Engineer: The target is a transferrin binding protein-like solute binding protein from Pseudomonas.

Target sequence: MGFMDIGRLTAVGLAICLAMGCSSGGGGNHFRAQSDKPSGDESGDNSGGVVVPASNATAGTASGQTYVTPTGATYTLVNVTGTSMSAGNDGTLTYGSNGSNGYARYGAWYSKAHTTTEYFYTGDNPTQANQVPSSGTATYAGRAVRANTTDGVSASSGSTPVSFNVDFAAKTINGVTEERAGFSSVSMKGNINGGGFSGSATSGTAKGTFAGHFYGADAAELAGMATFAADAKQNMAFGAVKQ

Starting minibinder: MGERVPAGYPLTDENEDVGSKLPGIVFAVADNVPDFDEQEFFRAVRAIPPEEILAMSPEELRRRLAEEMERTRRQ

Predicted starting complex, target first:
């Protein structure tokens, strides 16, 4: 009975359990208020992924190494060096992993039909709340992906470096992306809660939020998203590895 | 695990400008090339010098990529 809660054993439960995996249990707003409501469920350390759909769009799903688009196309997100783009008949996927052996995946899916972008992160072996270090500091480095939907056209321009400074005793996490042409730098400031983290994000004059999770032993890696409700062009997904 | 999704086109600091043009044309190429295959598409992208890709209009690039894919199939 107890080990059956891993969830990978039933395919039908996975689709509904993806909402359960990310669900707050009492919240109905899985796609908009996800950063704070899932914090309790994130401390329960389930393996469900997080998807932020385009406005008024049906969401895809993410779990483990799998992403299913809103159109039902299934992607098995193999590890890559850095980030990669894939093209399907229904959209393009830009995603990354945390190196060739990383657990986390993060990405953006641009819809051909709607000319909009959905963001996600997911991974195997999320760090359990009691396995996150309780002292010390760490620096993480990785990449953020952004698919800009300018005038209904995705400019999937790849990725930019991201870094985080984490203080496990203070339970703080601060991150920043490198500015690139077409990609305003994003700064992130937040706190660790259980195996996850959340806080505020700023991109230029846009204000938003970020959230994510640690993966692997000793919080070896992280992944997450920053979202900007008033300016979705600034949205991004990221992944990083402890240095 | 569902459909296979191979690593398609690696996005690096050196090719990000090329990569950013591809989403705007890939669907038009797919609509004009029978049995569209992303590996053939990305192979065609790599066959064109990056500076030429960046200089082409979207319409010319779409035509050039479709021609390259068809040429490769005939070999």

Analyst: All structures and binding outcomes here come from computation, not from measurement.

Engineer: What does E3K do, in the loop near the binder's N-terminus?

Analyst: Computed binding goes down sharply. Binder E3 hydrogen-bonds through its backbone to target T76, whereas the lysine candidate cannot be placed reliably on the target. The charge reversal may be responsible, though a backbone contact doesn't explain why. The starting design remains the reference.

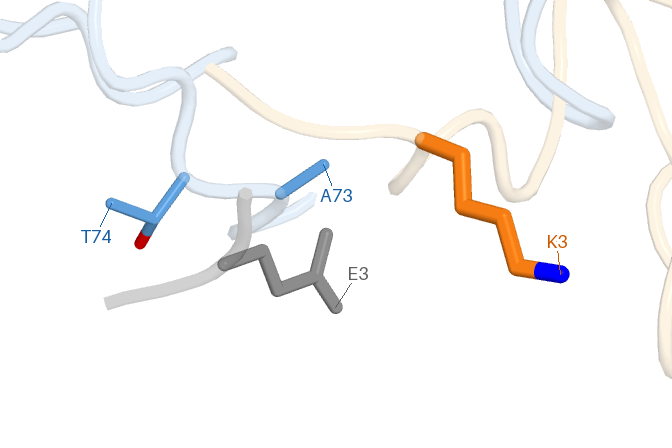
E3K overlaid on the earlier pose near target A73 and T74, with the old side chain gray, the new one orange and target residues blue. The close-ups each come from a single predicted structure, whose polar contacts are dashed; the text counts only contacts that most of the models share.

Engineer: And F36Y, in the loop between the binder's first and second helices?

Analyst: It is predicted to boost binding. The phenylalanine only grazes target A87 and N89, while tyrosine rests against A87 and hydrogen-bonds to its backbone, so the added hydroxyl plausibly anchors the ring. Binder E38 loses its own bond to that backbone, but binder E3, R4 and V26 gain contact with target T74, A73 and A87, respectively. This candidate becomes the reference.

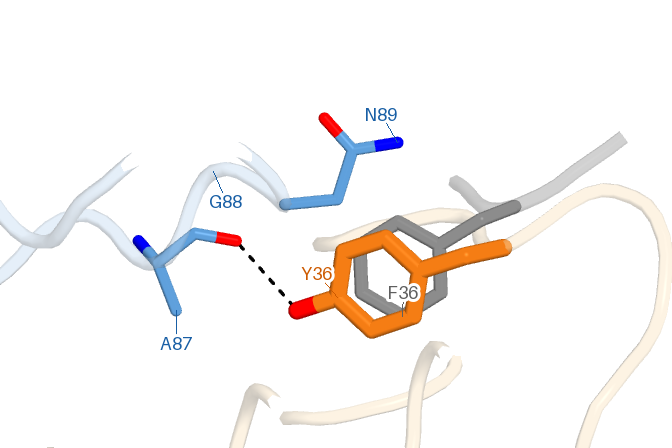
F36Y beside target A87, G88 and N89.

Engineer: With Y36 in place, how does the loop substitution G8L fare?

Analyst: It scores far below the reference. Binder G8 lies just within reach of target S84 and M85, and with leucine no convincing complex emerges. There may be no room for a side chain, or the loop may need a backbone shape that favors glycine.

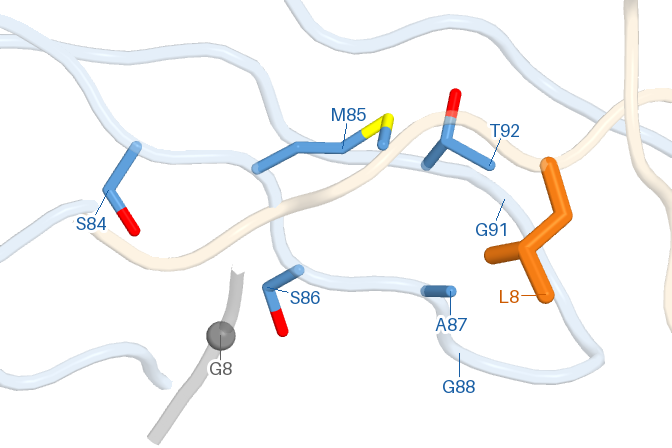
G8L superimposed on the earlier pose, near target S84, M85 and S86.

Engineer: What about A30Q, in the binder's first helix?

Analyst: Computed binding is essentially unchanged. Glutamine keeps alanine's contact with target N89 and adds hydrogen bonds to target K112 and the G88 backbone. Binder E38 regains its bond to target A87, while binder R4 loses contact with target A73. The new bonds may only repay the cost of shedding water. The reference keeps A30.

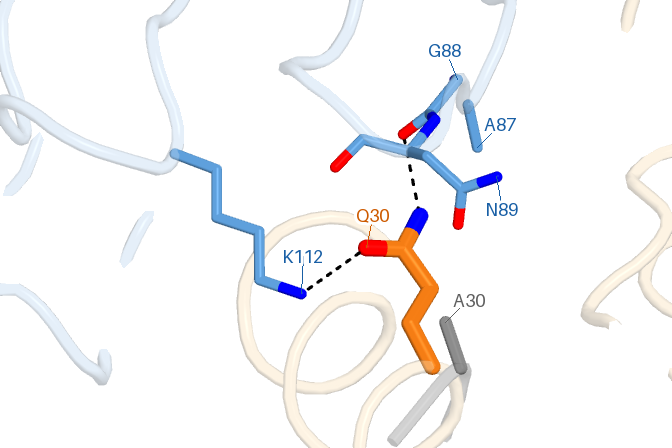
A30Q with target G88, N89 and K112.

Engineer: In the binder's strand, what happens with Y9M?

Analyst: That candidate is expected to be a much weaker binder. Binder Y9 pairs backbone to backbone with target M85, but the methionine version has no dependable placement. Methionine offers the same backbone groups, so the ring may matter indirectly, perhaps by holding the strand in shape.

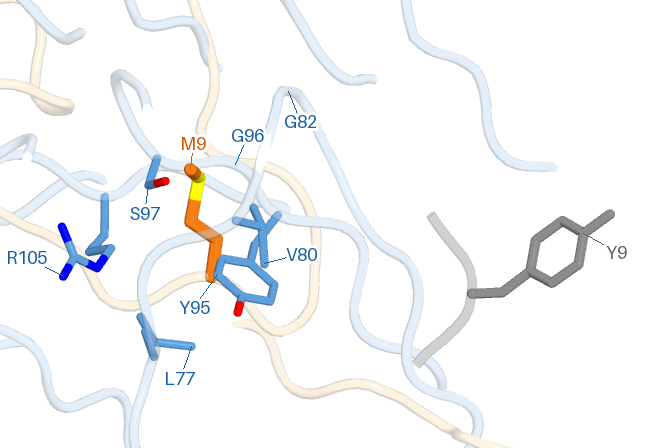
Y9M laid onto the earlier pose, with target L77, V80 and Y95.

Engineer: And L11K, further along that strand?

Analyst: It is expected to reduce affinity greatly. Binder L11 hydrogen-bonds through its backbone to target T83 and nestles against T83, S84 and M85. With lysine, the binding arrangement becomes uncertain. A charged group is probably hard to accommodate where leucine lies against the nonpolar methionine.

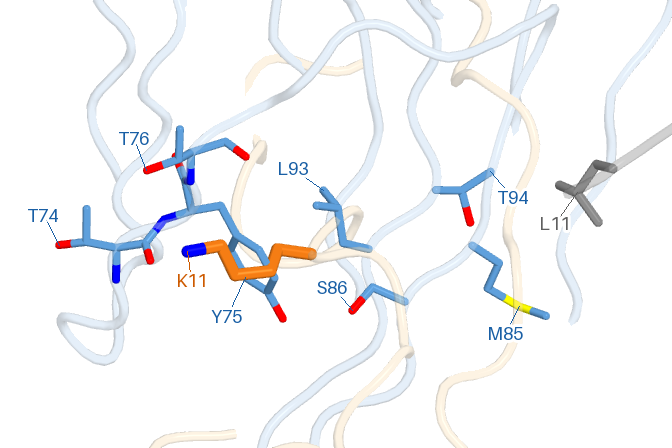
L11K overlaid on the earlier pose, with target Y75, M85 and L93.

Engineer: How does L22V, in the first helix, compare?

Analyst: Computed binding drops steeply. Binder L22 leans on target M85, and the valine candidate finds no clear docking position. Valine is also hydrophobic, but it is shorter and branches next to the backbone, which could disturb local packing or the helix itself.

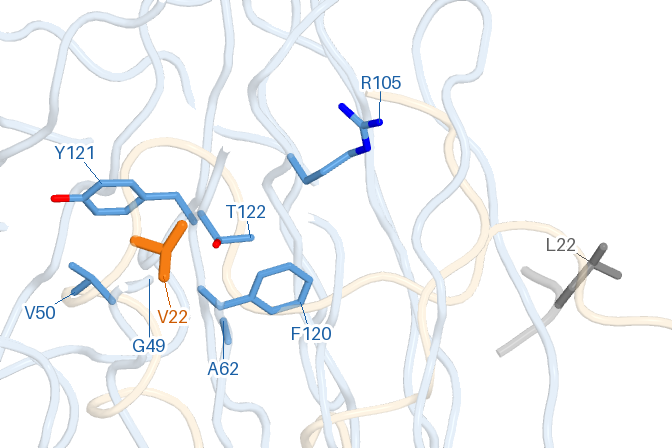
L22V placed on the earlier pose, with target R105, F120 and Y121.

Engineer: What comes of P6L, in the loop before the binder's strand?

Analyst: The substitution is predicted to diminish binding severely. Binder P6 sits against target Y75, L93 and Y95, whereas leucine yields no trustworthy complex. Proline's compact ring may both fit that hydrophobic patch and stiffen the loop.

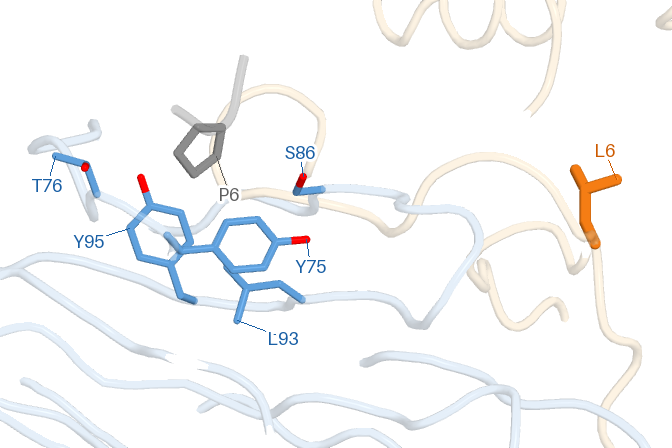
P6L superimposed on the earlier pose, near target Y75, L93 and Y95.

Engineer: F27Y adds a hydroxyl in the first helix. What is the result?

Analyst: It scores below the reference. Binder F27 contacts target G91, T92, Y110 and K112. Tyrosine keeps most of that but trades the packing against T92 for hydrogen bonds to its side chain and backbone. Burying the hydroxyl may cost more than those bonds return, and F27 stays.

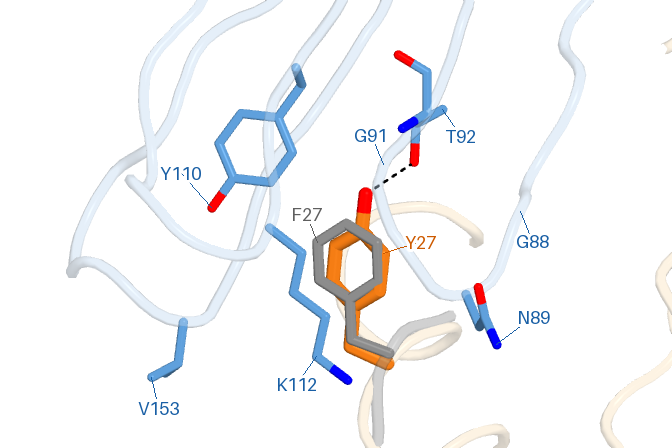
F27Y among target G91, T92, Y110 and K112.

Engineer: Back in the N-terminal loop, what does E3T do?

Analyst: Computed binding holds about level. In the reference, binder E3 rests against target T74, while threonine only brushes T74 and T76. Both that contact and the negative charge appear dispensable, which suggests that the earlier trouble came from adding lysine. E3 is retained.

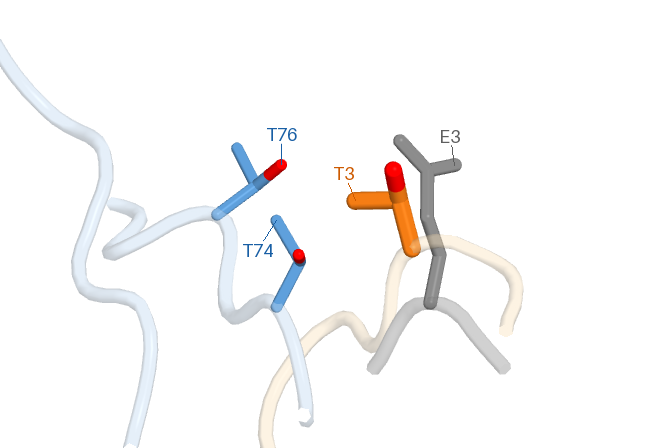
E3T near target T74 and T76.

Engineer: And E38G, in the binder's second helix?

Analyst: This is expected to be a far weaker binder. Binder E38 hydrogen-bonds to target S86 and lies against S86 and A87, but glycine hardly reaches A87. Binder L11 also loses its packing against target T83, and binder G24 and Y36 lose their bonds to the backbones of target A155 and A87, respectively. Removing the side chain and making the helix more flexible may loosen the wider interface.

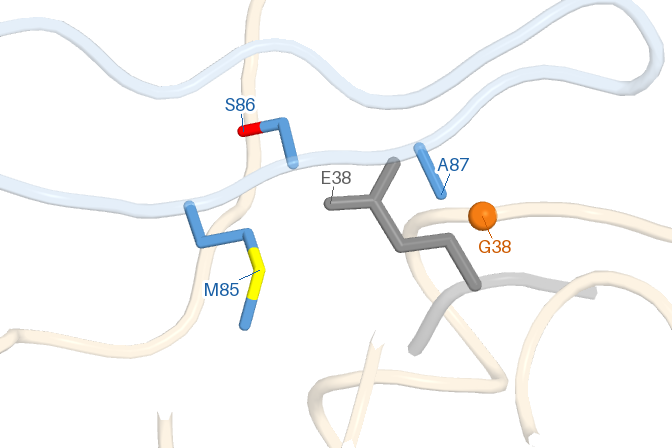
E38G beside target M85, S86 and A87.

Engineer: What if the loop takes an aromatic ring, with G8F?

Analyst: Computed binding falls a long way. Where binder G8 lightly touches target S84 and M85, phenylalanine leaves the complex unresolved. Together with leucine, this suggests that the position cannot take bulk, whether aliphatic or aromatic.

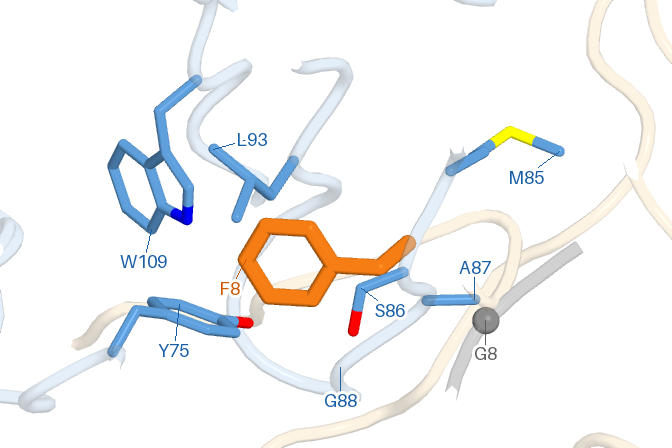
G8F laid onto the earlier pose, with target Y75, M85 and S86.

Engineer: How about L11S in the strand?

Analyst: It also scores far below the reference. Leucine's fit along target T83 to M85 gives way to no reliable arrangement. Small, neutral serine fares as poorly as long, charged lysine, so the likely common cause is the loss of a hydrophobic side chain.

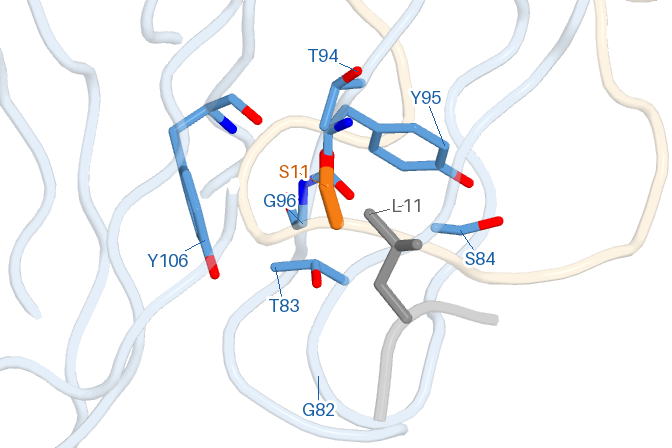
L11S overlaid on the earlier pose, with target G82, T83 and S84.

Engineer: What does G24K do in the first helix?

Analyst: Predicted affinity hardly moves. Binder G24 has a backbone hydrogen bond with target A155, while lysine merely skims target S154. Packing also lapses between binder R4, E38 and F41 and target A73, S86 and A87, respectively. These contacts seem individually minor, or their loss is offset in some way. The reference is unchanged.

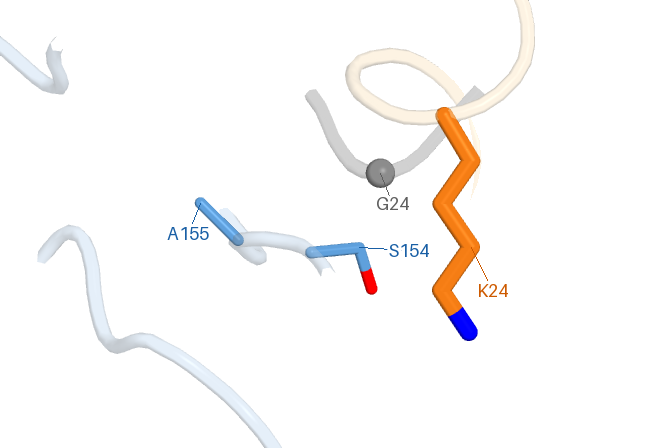
G24K next to target S154 and A155.

Engineer: And E3N in the N-terminal loop?

Analyst: It scores about even with the reference. Asparagine keeps only a trace of glutamate's contact with target T74. As with threonine, a neutral polar residue appears acceptable without adding anything, and it is not carried forward.

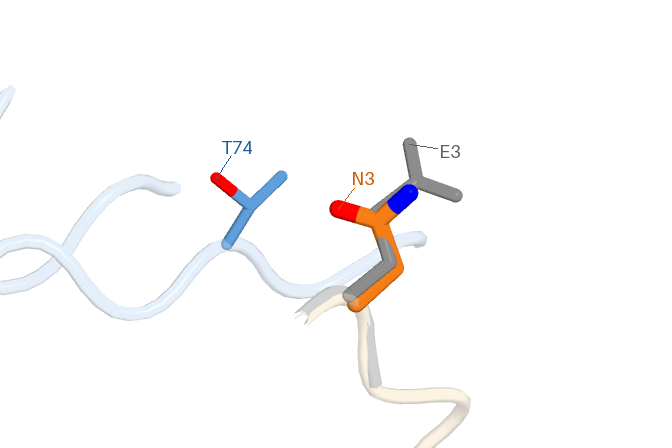
E3N beside target T74.

Engineer: What happens with Y9I in the strand?

Analyst: It is predicted to diminish binding substantially. Binder Y9 pairs with the backbone of target M85, and the isoleucine candidate lacks a credible bound position. Isoleucine generally suits strands, so this result and the methionine one point to something particular about tyrosine, which the contacts don't identify.

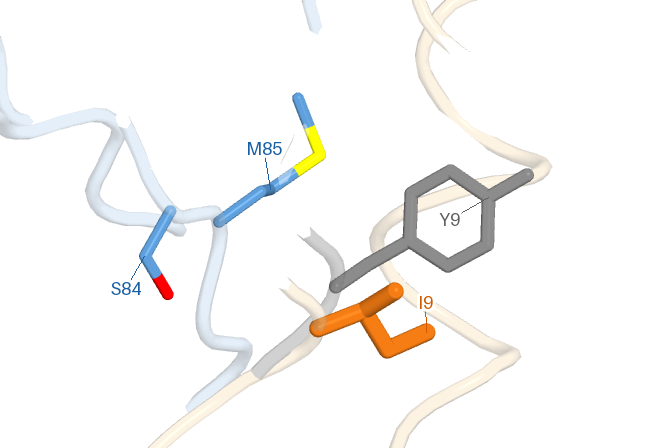
Y9I with target S84 and M85.

Engineer: How does P23F, in the first helix, turn out?

Analyst: It is expected to enhance affinity. Binder P23 contacts target M85, A155, S156 and S157. Phenylalanine gives up M85, keeps the others and reaches target T92, Y110 and A147, probably covering surface that proline cannot. The gain comes even though binder E3 and L22 lose their packing against target T74 and M85, respectively, and binder G24 loses its bond to target A155. This is the new reference.

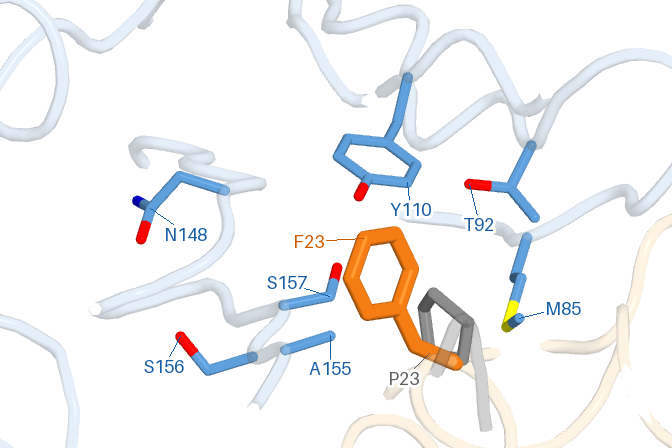
P23F among target M85, T92, Y110, A155, S156 and S157.

Engineer: With F23 as its neighbor, what does L22F do?

Analyst: Computed binding goes down drastically. Binder L22 now has only marginal contact with target M85, yet phenylalanine leaves no well-defined complex. So slight a contact doesn't explain the loss. Since smaller valine also fares badly, leucine's shape may support the binder's own packing.

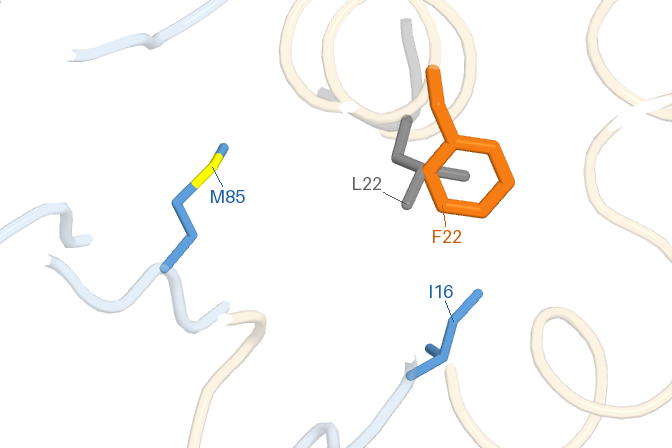
L22F with target I16 and M85.

Engineer: Which design is best overall?

Analyst: The one carrying P23F/F36Y. It scores far above the starting design, and its interface is predicted with confidence.

Final sequence: MGERVPAGYPLTDENEDVGSKLFGIVFAVADNVPDYDEQEFFRAVRAIPPEEILAMSPEELRRRLAEEMERTRRQ

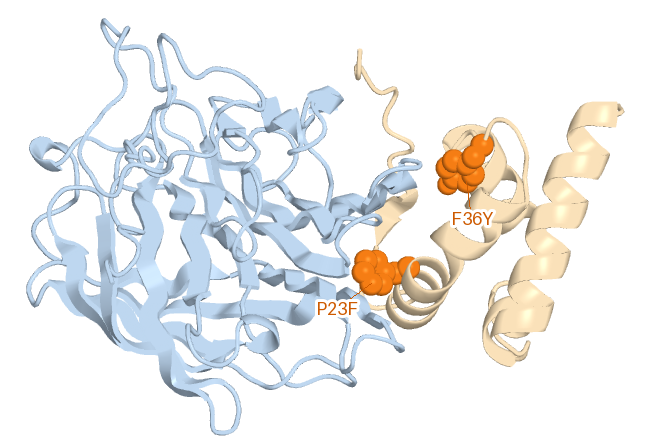
The whole final complex, with the target pale blue, the binder pale orange and the side chains changed by P23F/F36Y as orange spheres.

Engineer: What does this target want from a binder, then?

Analyst: The predictions favor a binder strand paired with target T83 to M85, with tyrosine at binder position 9 and leucine at 11, preceded by a loop that keeps P6 and G8. In the binder's first helix, they favor leucine at 22 and phenylalanines at 23 and 27, both against target T92 and Y110. Around target S86 and A87, they favor side chains that pack and also hydrogen-bond, as binder Y36 and E38 do.

The modelled interface also has salt bridges from binder D13 to target R143 and R180, from binder E16 to target R180, and from binder D31 to target K112, though no substitution tests them. Binder positions 24 and 30 tolerate lysine and glutamine, respectively, and position 3 accepts neutral polar residues. The predictions argue against lysine at 3, bulk at 8, a hydroxyl on the ring at 27, glycine at 38, and replacing binder P6, Y9, L11 or L22.